The target is a PIN domain-containing protein from Cyanophyceae.

Target sequence: MTENKAVKIIIDTNLWISFLIGKELKDLKKLLVAEKILVVISEQILEEITLVTQRPKLQKYFPSNKVDELIQLLRTIGVFINITSEVFICRDAKDNYLLALAKDSDANFLVTGDEDLLVITKFENTEIVTYKELLHKL

Starting minibinder sequence: QNSSAVEQAIFNAENLKQSIDKWKSDVESGKSKNKKEAIEQIEFMYAIFIRRMKSLGENDPEAKRIAEKLSAILYRKAQELIDLIKKQ

This is the structural model for those sequences.
Amino acid sequence: MTENKAVKIIIDTNLWISFLIGKELKDLKKLLVAEKILVVISEQILEEITLVTQRPKLQKYFPSNKVDELIQLLRTIGVFINITSEVFICRDAKDNYLLALAKDSDANFLVTGDEDLLVITKFENTEIVTYKELLHKL
Amino acid sequence: QNSSAVEQAIFNAENLKQSIDKWKSDVESGKSKNKKEAIEQIEFMYAIFIRRMKSLGENDPEAKRIAEKLSAILYRKAQELIDLIKKQ
Repeated sequence: MTENKAVKIIIDTNLWISFLIGKELKDLKKLLVAEKILVVISEQILEEITLVTQRPKLQKYFPSNKVDELIQLLRTIGVFINITSEVFICRDAKDNYLLALAKDSDANFLVTGDEDLLVITKFENTEIVTYKELLHKL
Repeated sequence: QNSSAVEQAIFNAENLKQSIDKWKSDVESGKSKNKKEAIEQIEFMYAIFIRRMKSLGENDPEAKRIAEKLSAILYRKAQELIDLIKKQ
């Protein structure tokens, strides 16, 4: 019997941006190497990372090579999902898109700091957690 | 399932190939900087790619066969690039 120990996770865009500013990318890469996680991606998440990091007032925090390296990594090893579900639970369309991605990917966790998502606790088969909570569950 | 394990393998492999091709172009044009860092990055990317290929082939015999072929092709491309970098 083969058990898949890697958990499938969605990381919201704001958290990706936090990781690019902070030092958490090294820790995330360790989880990938250790086969602890599989990261779910969609074109919308990748496009949003690109757009946010290119905003003029934020560009000084994001050397273009670091953003490109992250995008290359995610495309190389990510679970790529074309979102087809429609979800209308949250007021913010971005939050509904993440729930739709969770449904279509059957992700184990949706990792976010957004209180509107966290209050849901679980959507379909996906637990909604903070990054700190994720680390305790690994 | 949004896309098949075969389609996921091809997508992941195609993107790694594009990264290798870009790095090769950078080396050939003199844009590459730190040899040790570049080799470590290529090795890291190939290692995590291999883990992804194994996962895709776990419960899908056709995906396993395709992933093994893609892994062999990209191994050779990654090694050729590493050898090129070492010559610089």

Every structure and outcome here is a computer prediction, and none comes from a laboratory measurement.

In the computational model, does changing the binder's L to F at position 16 tighten or loosen the complex? It tightens the modelled complex. Both side chains reach from helix 1 to rest against the target's T76, so the partner is the same, and the broader aromatic ring may simply cover it better. F16 is carried forward.

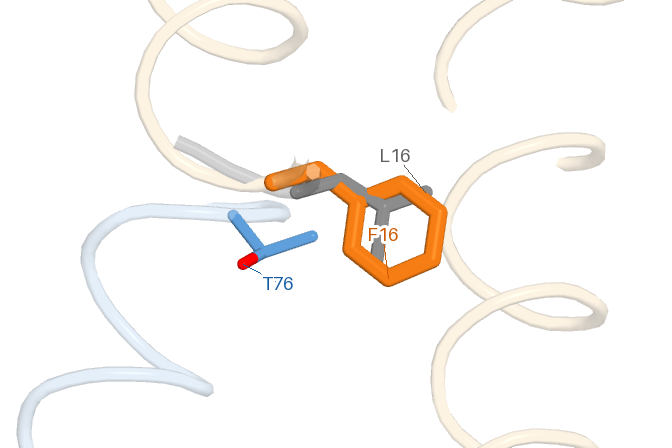
L to F at position 16 is shown beside target T76, with the old side chain gray, the new one orange and the target blue. Throughout, dashed lines are the polar contacts of just the one model drawn; the discussion ignores those that don't recur across predictions.

Would N to F at position 12, Q to L at position 41 and R to M at position 52 strengthen the binder's grip? No, the predicted grip is far weaker, and the mutations are dropped. Beforehand, the binder's N12 hydrogen-bonds to the target backbone at R75, T76 and G78, its Q41 lies against E69, and its R52 against I77 and V79. The variant cannot be placed reliably, so its contacts are unknown. Losing polar side chains may matter, but no single mutation can be blamed.

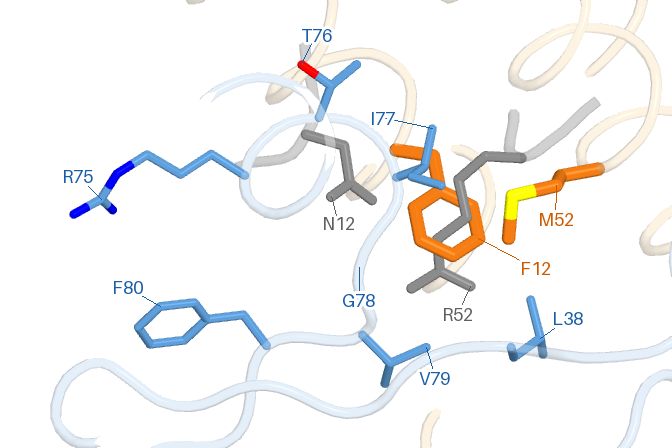
N to F at position 12 and R to M at position 52 are shown with target L38 and R75 through F80.

Can you tell whether Q to I at position 1, S to Q at position 19 and K to R at position 33 improve or spoil binding? They are predicted to spoil it, and none is kept. On helix 1, Q19 leans on the target's Q72, which serine only grazes, while position 1 stays marginal. The binder's loop residue K33 has a salt bridge to target E69 that arginine fails to keep despite its like charge, which may explain the loss.

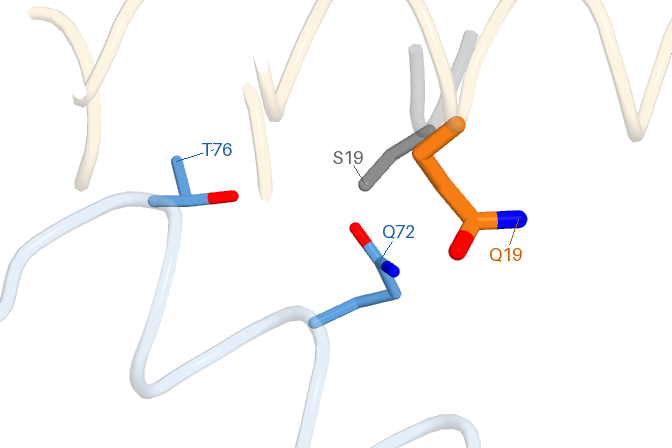
S to Q at position 19 is shown with target Q72 and T76.

If the best design so far acquires Q to N at position 1, D to W at position 26 and S to E at position 29, which way does binding move? Upward, the prediction says, and all three are kept. The binder's N1 meets target I81 and hydrogen-bonds to the backbone of N82. On helix 1, D26 has no lasting contact, whereas W26 lies across the target's N65, D68 and E69. A broad neutral ring plausibly suits that acidic patch better than another negative charge. Position 29 stays out of contact.

The pose also shifts. The binder's N15 and S19 gain hydrogen bonds to target R75 and Q72 respectively, while its Q8 loses the bond to F80 and its N12 those to R75 and T76. The credit belongs to the whole step.

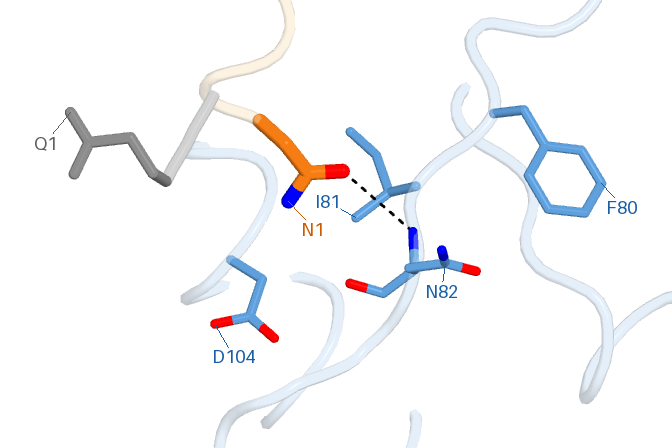
Q to N at position 1 is shown near target F80, I81 and N82, with the old binder laid onto the new pose.

Is the variant with K to E at position 36 a stronger or weaker binder than the best design so far? Neither: it is predicted to be about on par, and K36 stays. Neither side chain at this helix 2 position engages the target, which probably explains why reversing the charge matters so little. The binder's N1 loses its bond to target N82 at no evident cost.

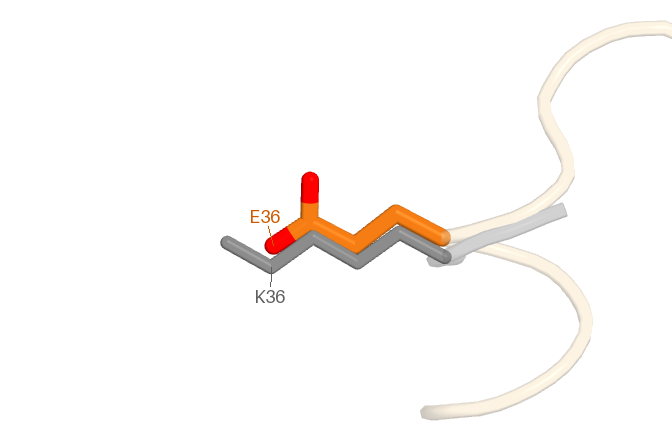
K to E at position 36 is shown, with no target residue near enough to draw.

Do W to Y at position 23 and Q to L at position 41 tighten or loosen the modelled complex? They loosen it greatly in the prediction and are discarded. Either ring at position 23 sits against the target's E69. On helix 2, Q41 hydrogen-bonds to target K29 in the current pose, and leucine, which has no amide, touches L73 instead. The lost bond is a reasonable suspect, though the smaller ring at position 23 could also contribute.

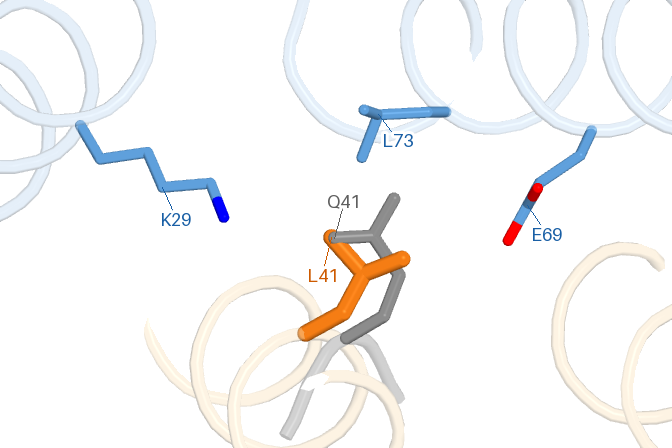
Q to L at position 41 is shown with target K29, E69 and L73.

Would R to Q at position 51 strengthen the grip? No, it weakens the predicted grip, so arginine stays. From helix 2, R51 hydrogen-bonds to the target backbone at L32 and V33 and forms a salt bridge with E35. Glutamine keeps the V33 bond and still touches E35, but gives up the L32 bond and the salt bridge. This lone mutation suggests that arginine's reach and charge are useful here.

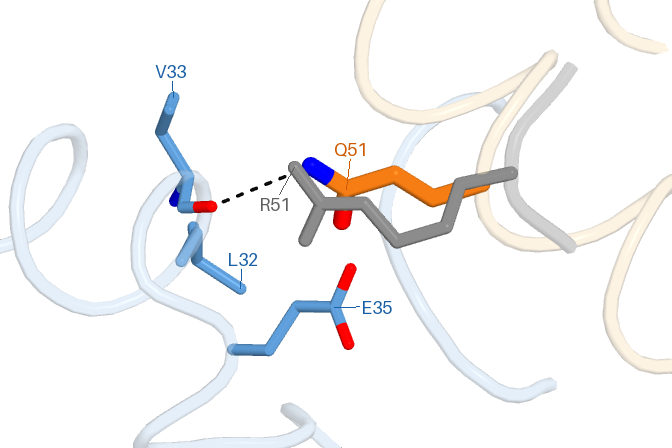
R to Q at position 51 is shown with target L32, V33 and E35.

Would you say that F to L at position 11, K to R at position 31, R to H at position 51 and R to K at position 52 improve or spoil binding? They spoil it in the model, and the set is dropped. The binder's L11 still meets target F80, its K52 keeps backbone bonds to T76 and G78, and its R31 gains a salt bridge to E69 and a bond to the N65 backbone. However, H51 only rests against target E35 and L38, without arginine's hydrogen bonds or salt bridge. That loss may outweigh the gains.

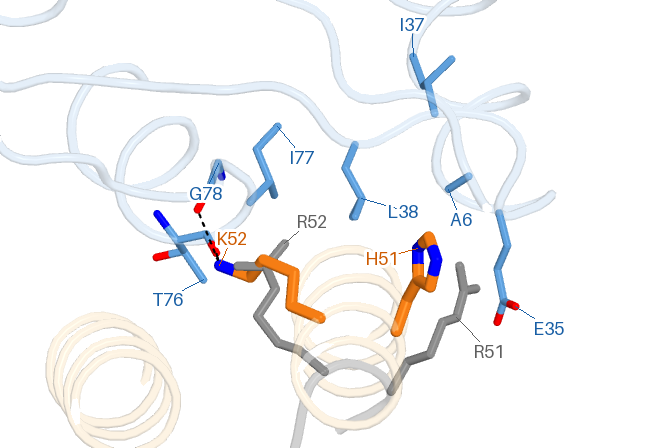
R to K at position 52 and R to H at position 51 are shown with target residues including E35, L38, T76 and G78.

Suppose the best design so far takes K to L at position 31, A to V at position 47, R to K at position 52 and S to K at position 55: where does binding go? Upward, by prediction, and all four are carried forward. The binder's K52 hydrogen-bonds to the target backbone at T76 and G78, lacking arginine's bond to I77. In the loop, L31 only brushes target N65, and positions 47 and 55 on helix 2 have no stable partner before or after. These contacts do not explain the gain.

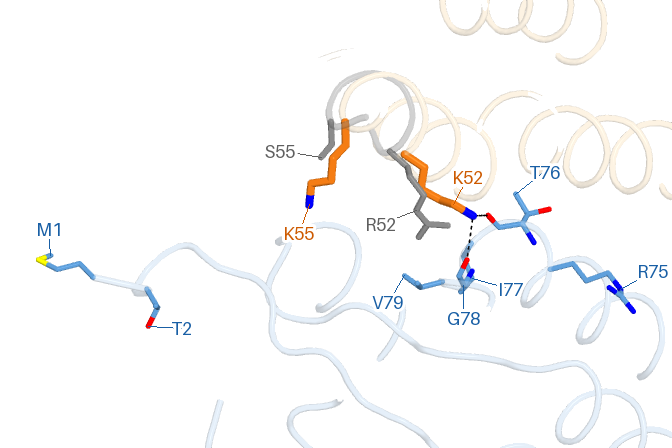
R to K at position 52 and S to K at position 55 are shown with target M1, T2 and R75 through V79.

Does K to L at position 22 make a stronger or weaker binder than the best design so far? A far weaker one, as computed, so lysine stays. Both side chains extend from helix 1 to the target's Q72. Leucine also presses on D68, and the binder's S19 loses a hydrogen bond to Q72. A positive side chain probably suits this acidic neighbourhood better than a greasy one.

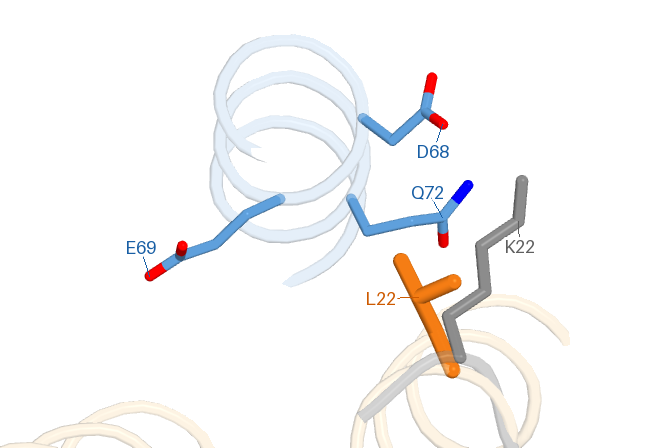
K to L at position 22 is shown with target D68, E69 and Q72.

In the model, do N to I at position 2, F to D at position 44 and R to V at position 51 tighten or loosen the complex? They loosen the predicted complex severely, leaving no trustworthy pose, and are discarded. The binder's N2 is peripheral, but its F44 on helix 2 nestles among target K29, L32, V33, L73 and I77. Aspartate would bring a charge into that largely hydrophobic patch, and valine cannot supply the polar bonds of R51. Either could be costly.

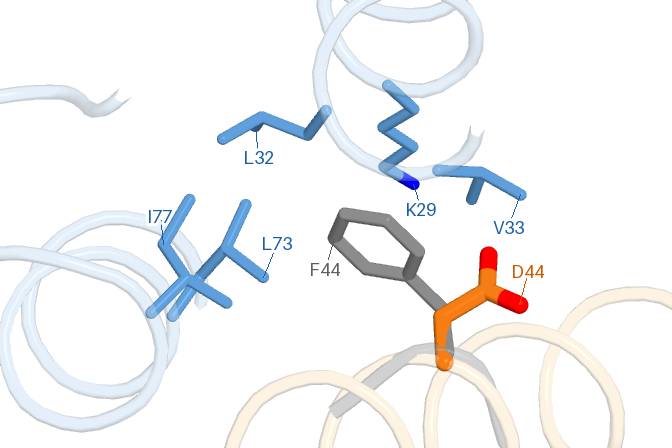
F to D at position 44 is shown among target K29, L32, V33, L73 and I77, with the variant laid onto the earlier design's pose.

Would F to R at position 11, F to L at position 16, F to M at position 44 and K to P at position 52 strengthen the grip? No, the expected grip is far weaker, and none is kept. The step removes the rings that meet target F80, T76 and the patch around L73. Proline also cannot make lysine's hydrogen bonds and may distort helix 2. With no dependable placement for the variant, these remain possible causes.

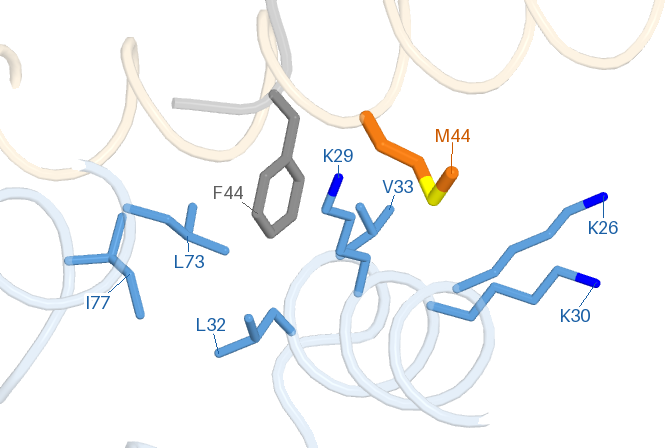
F to M at position 44 is shown with target residues including K29, L32, V33, L73 and I77.

Can you say whether S to A at position 19 and I to V at position 66 improve or spoil binding? They are predicted to improve it, and both are kept. The binder's S19 hydrogen-bonds to target Q72 and T76, whereas A19 bonds only to Q72, through its own backbone. Position 66, on helix 3, stays off the interface. The contacts offer no clear reason for the gain, though alanine's preference for helices might steady helix 1.

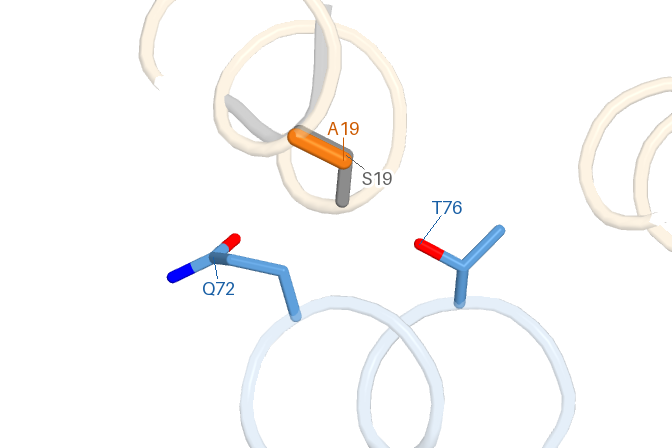
S to A at position 19 is shown with target Q72 and T76.

If the best design so far acquires Q to G at position 18 and K to Y at position 52, which direction does binding take? Sharply downward in the prediction, so both are dropped. The binder's Q18 lies against target Q72, which glycine hardly reaches, and glycine also tends to destabilize helices. Y52 touches target V79 but gives up lysine's bonds to the T76 and G78 backbone. Both changes plausibly hurt, despite new contacts from the binder's I48 and K55.

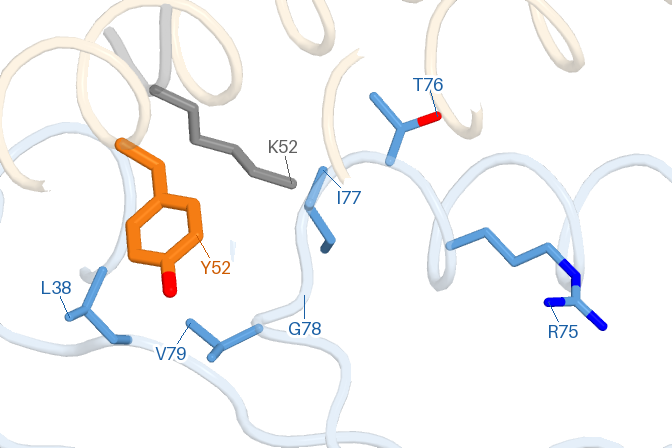
K to Y at position 52 is shown with target L38 and R75 through V79.

Is a variant with F to L at position 11, F to Y at position 16, L to V at position 31 and F to L at position 44 stronger or weaker? It is predicted to be far weaker and is set aside. The binder's L11 loses target F80, its Y16 only skims T76, and position 31 remains marginal. L44 keeps target K29 but no longer reaches L32, V33, L73 or I77. Being hydrophobic seems insufficient there without phenylalanine's size and shape, although this step does not isolate that mutation.

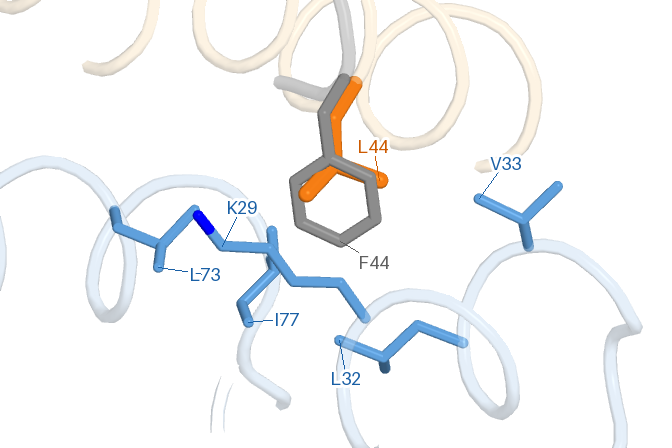
F to L at position 44 is shown with target K29, L32, V33, L73 and I77.

Does R to I at position 51 tighten or loosen the complex? It loosens the modelled complex greatly, and R51 stays. Isoleucine still touches the target's E35 but makes neither the salt bridge nor the bonds to the L32 and V33 backbone. The binder's F16, K22 and W26 also lose contacts. Glutamine's milder penalty in an earlier design fits the idea that keeping some hydrogen bonding here limits the damage.

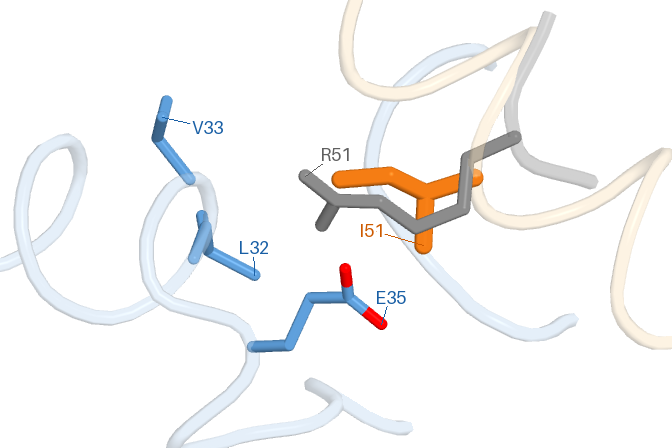
R to I at position 51 is shown with target L32, V33 and E35.

Would F to I at position 11, K to R at position 22, L to I at position 31 and F to L at position 49 strengthen the grip? No, the computed grip is far weaker, and the set is discarded. The binder's R22 keeps target Q72 and adds a salt bridge to D68. Yet I11 loses target F80, positions 31 and 49 lose their faint contacts, and the binder's Q18 and A19 let go of Q72. The new salt bridge apparently cannot make up for these losses.

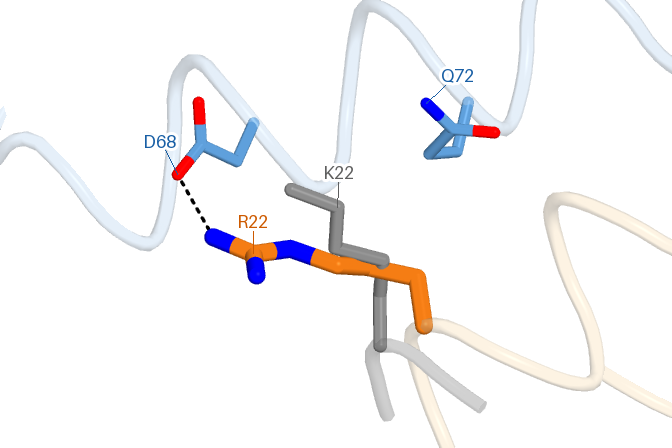
K to R at position 22 is shown with target D68 and Q72.

The best design overall comes from the step that introduces A19 and V66, and it also carries N1, F16, W26, E29, L31, V47, K52 and K55. It is predicted to bind far better than the starting design, with a confidently modelled interface.

Final sequence: NNSSAVEQAIFNAENFKQAIDKWKSWVEEGLSKNKKEAIEQIEFMYVIFIRKMKKLGENDPEAKRVAEKLSAILYRKAQELIDLIKKQ

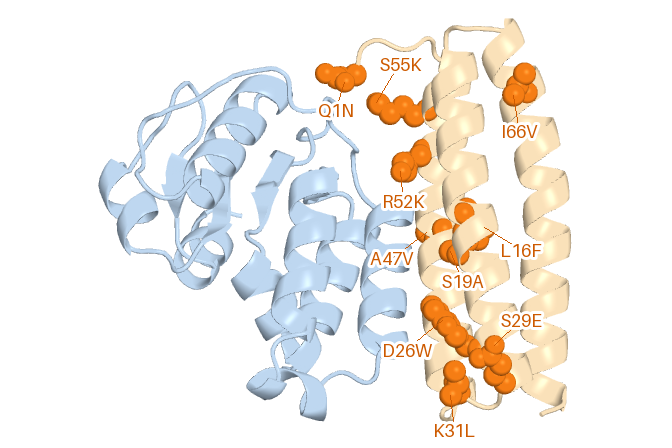
The whole final complex is shown with the target pale blue, the binder pale orange and the side chains that differ from the start as orange spheres.

So what does this target want from a binder? On helix 2, the predictions favor a hydrophobic centre of F44, M45 and I48 over the target's L32, V33, L73 and I77. Polar side chains flank it: Q41 bonds to target K29, K52 to the T76 and G78 backbone, and R51 to E35 and the L32 and V33 backbone. On helix 1, they favor aromatic rings, with F11 on target F80, F16 on T76, and W23 and W26 around E69. The binder's N15 meets target R75, and its Q18, small A19 and positive K22 gather around Q72.

Single mutations give the clearest support to F16, K22 and R51, while the other preferences rest on grouped mutations or contacts alone. The predictions argue against swapping K22 or R51 for a hydrophobic side chain and, less certainly, against removing the rings at positions 11 and 44, placing leucine at position 41, giving up the hydrogen bonds from position 52, or putting glycine or proline into the binding helices.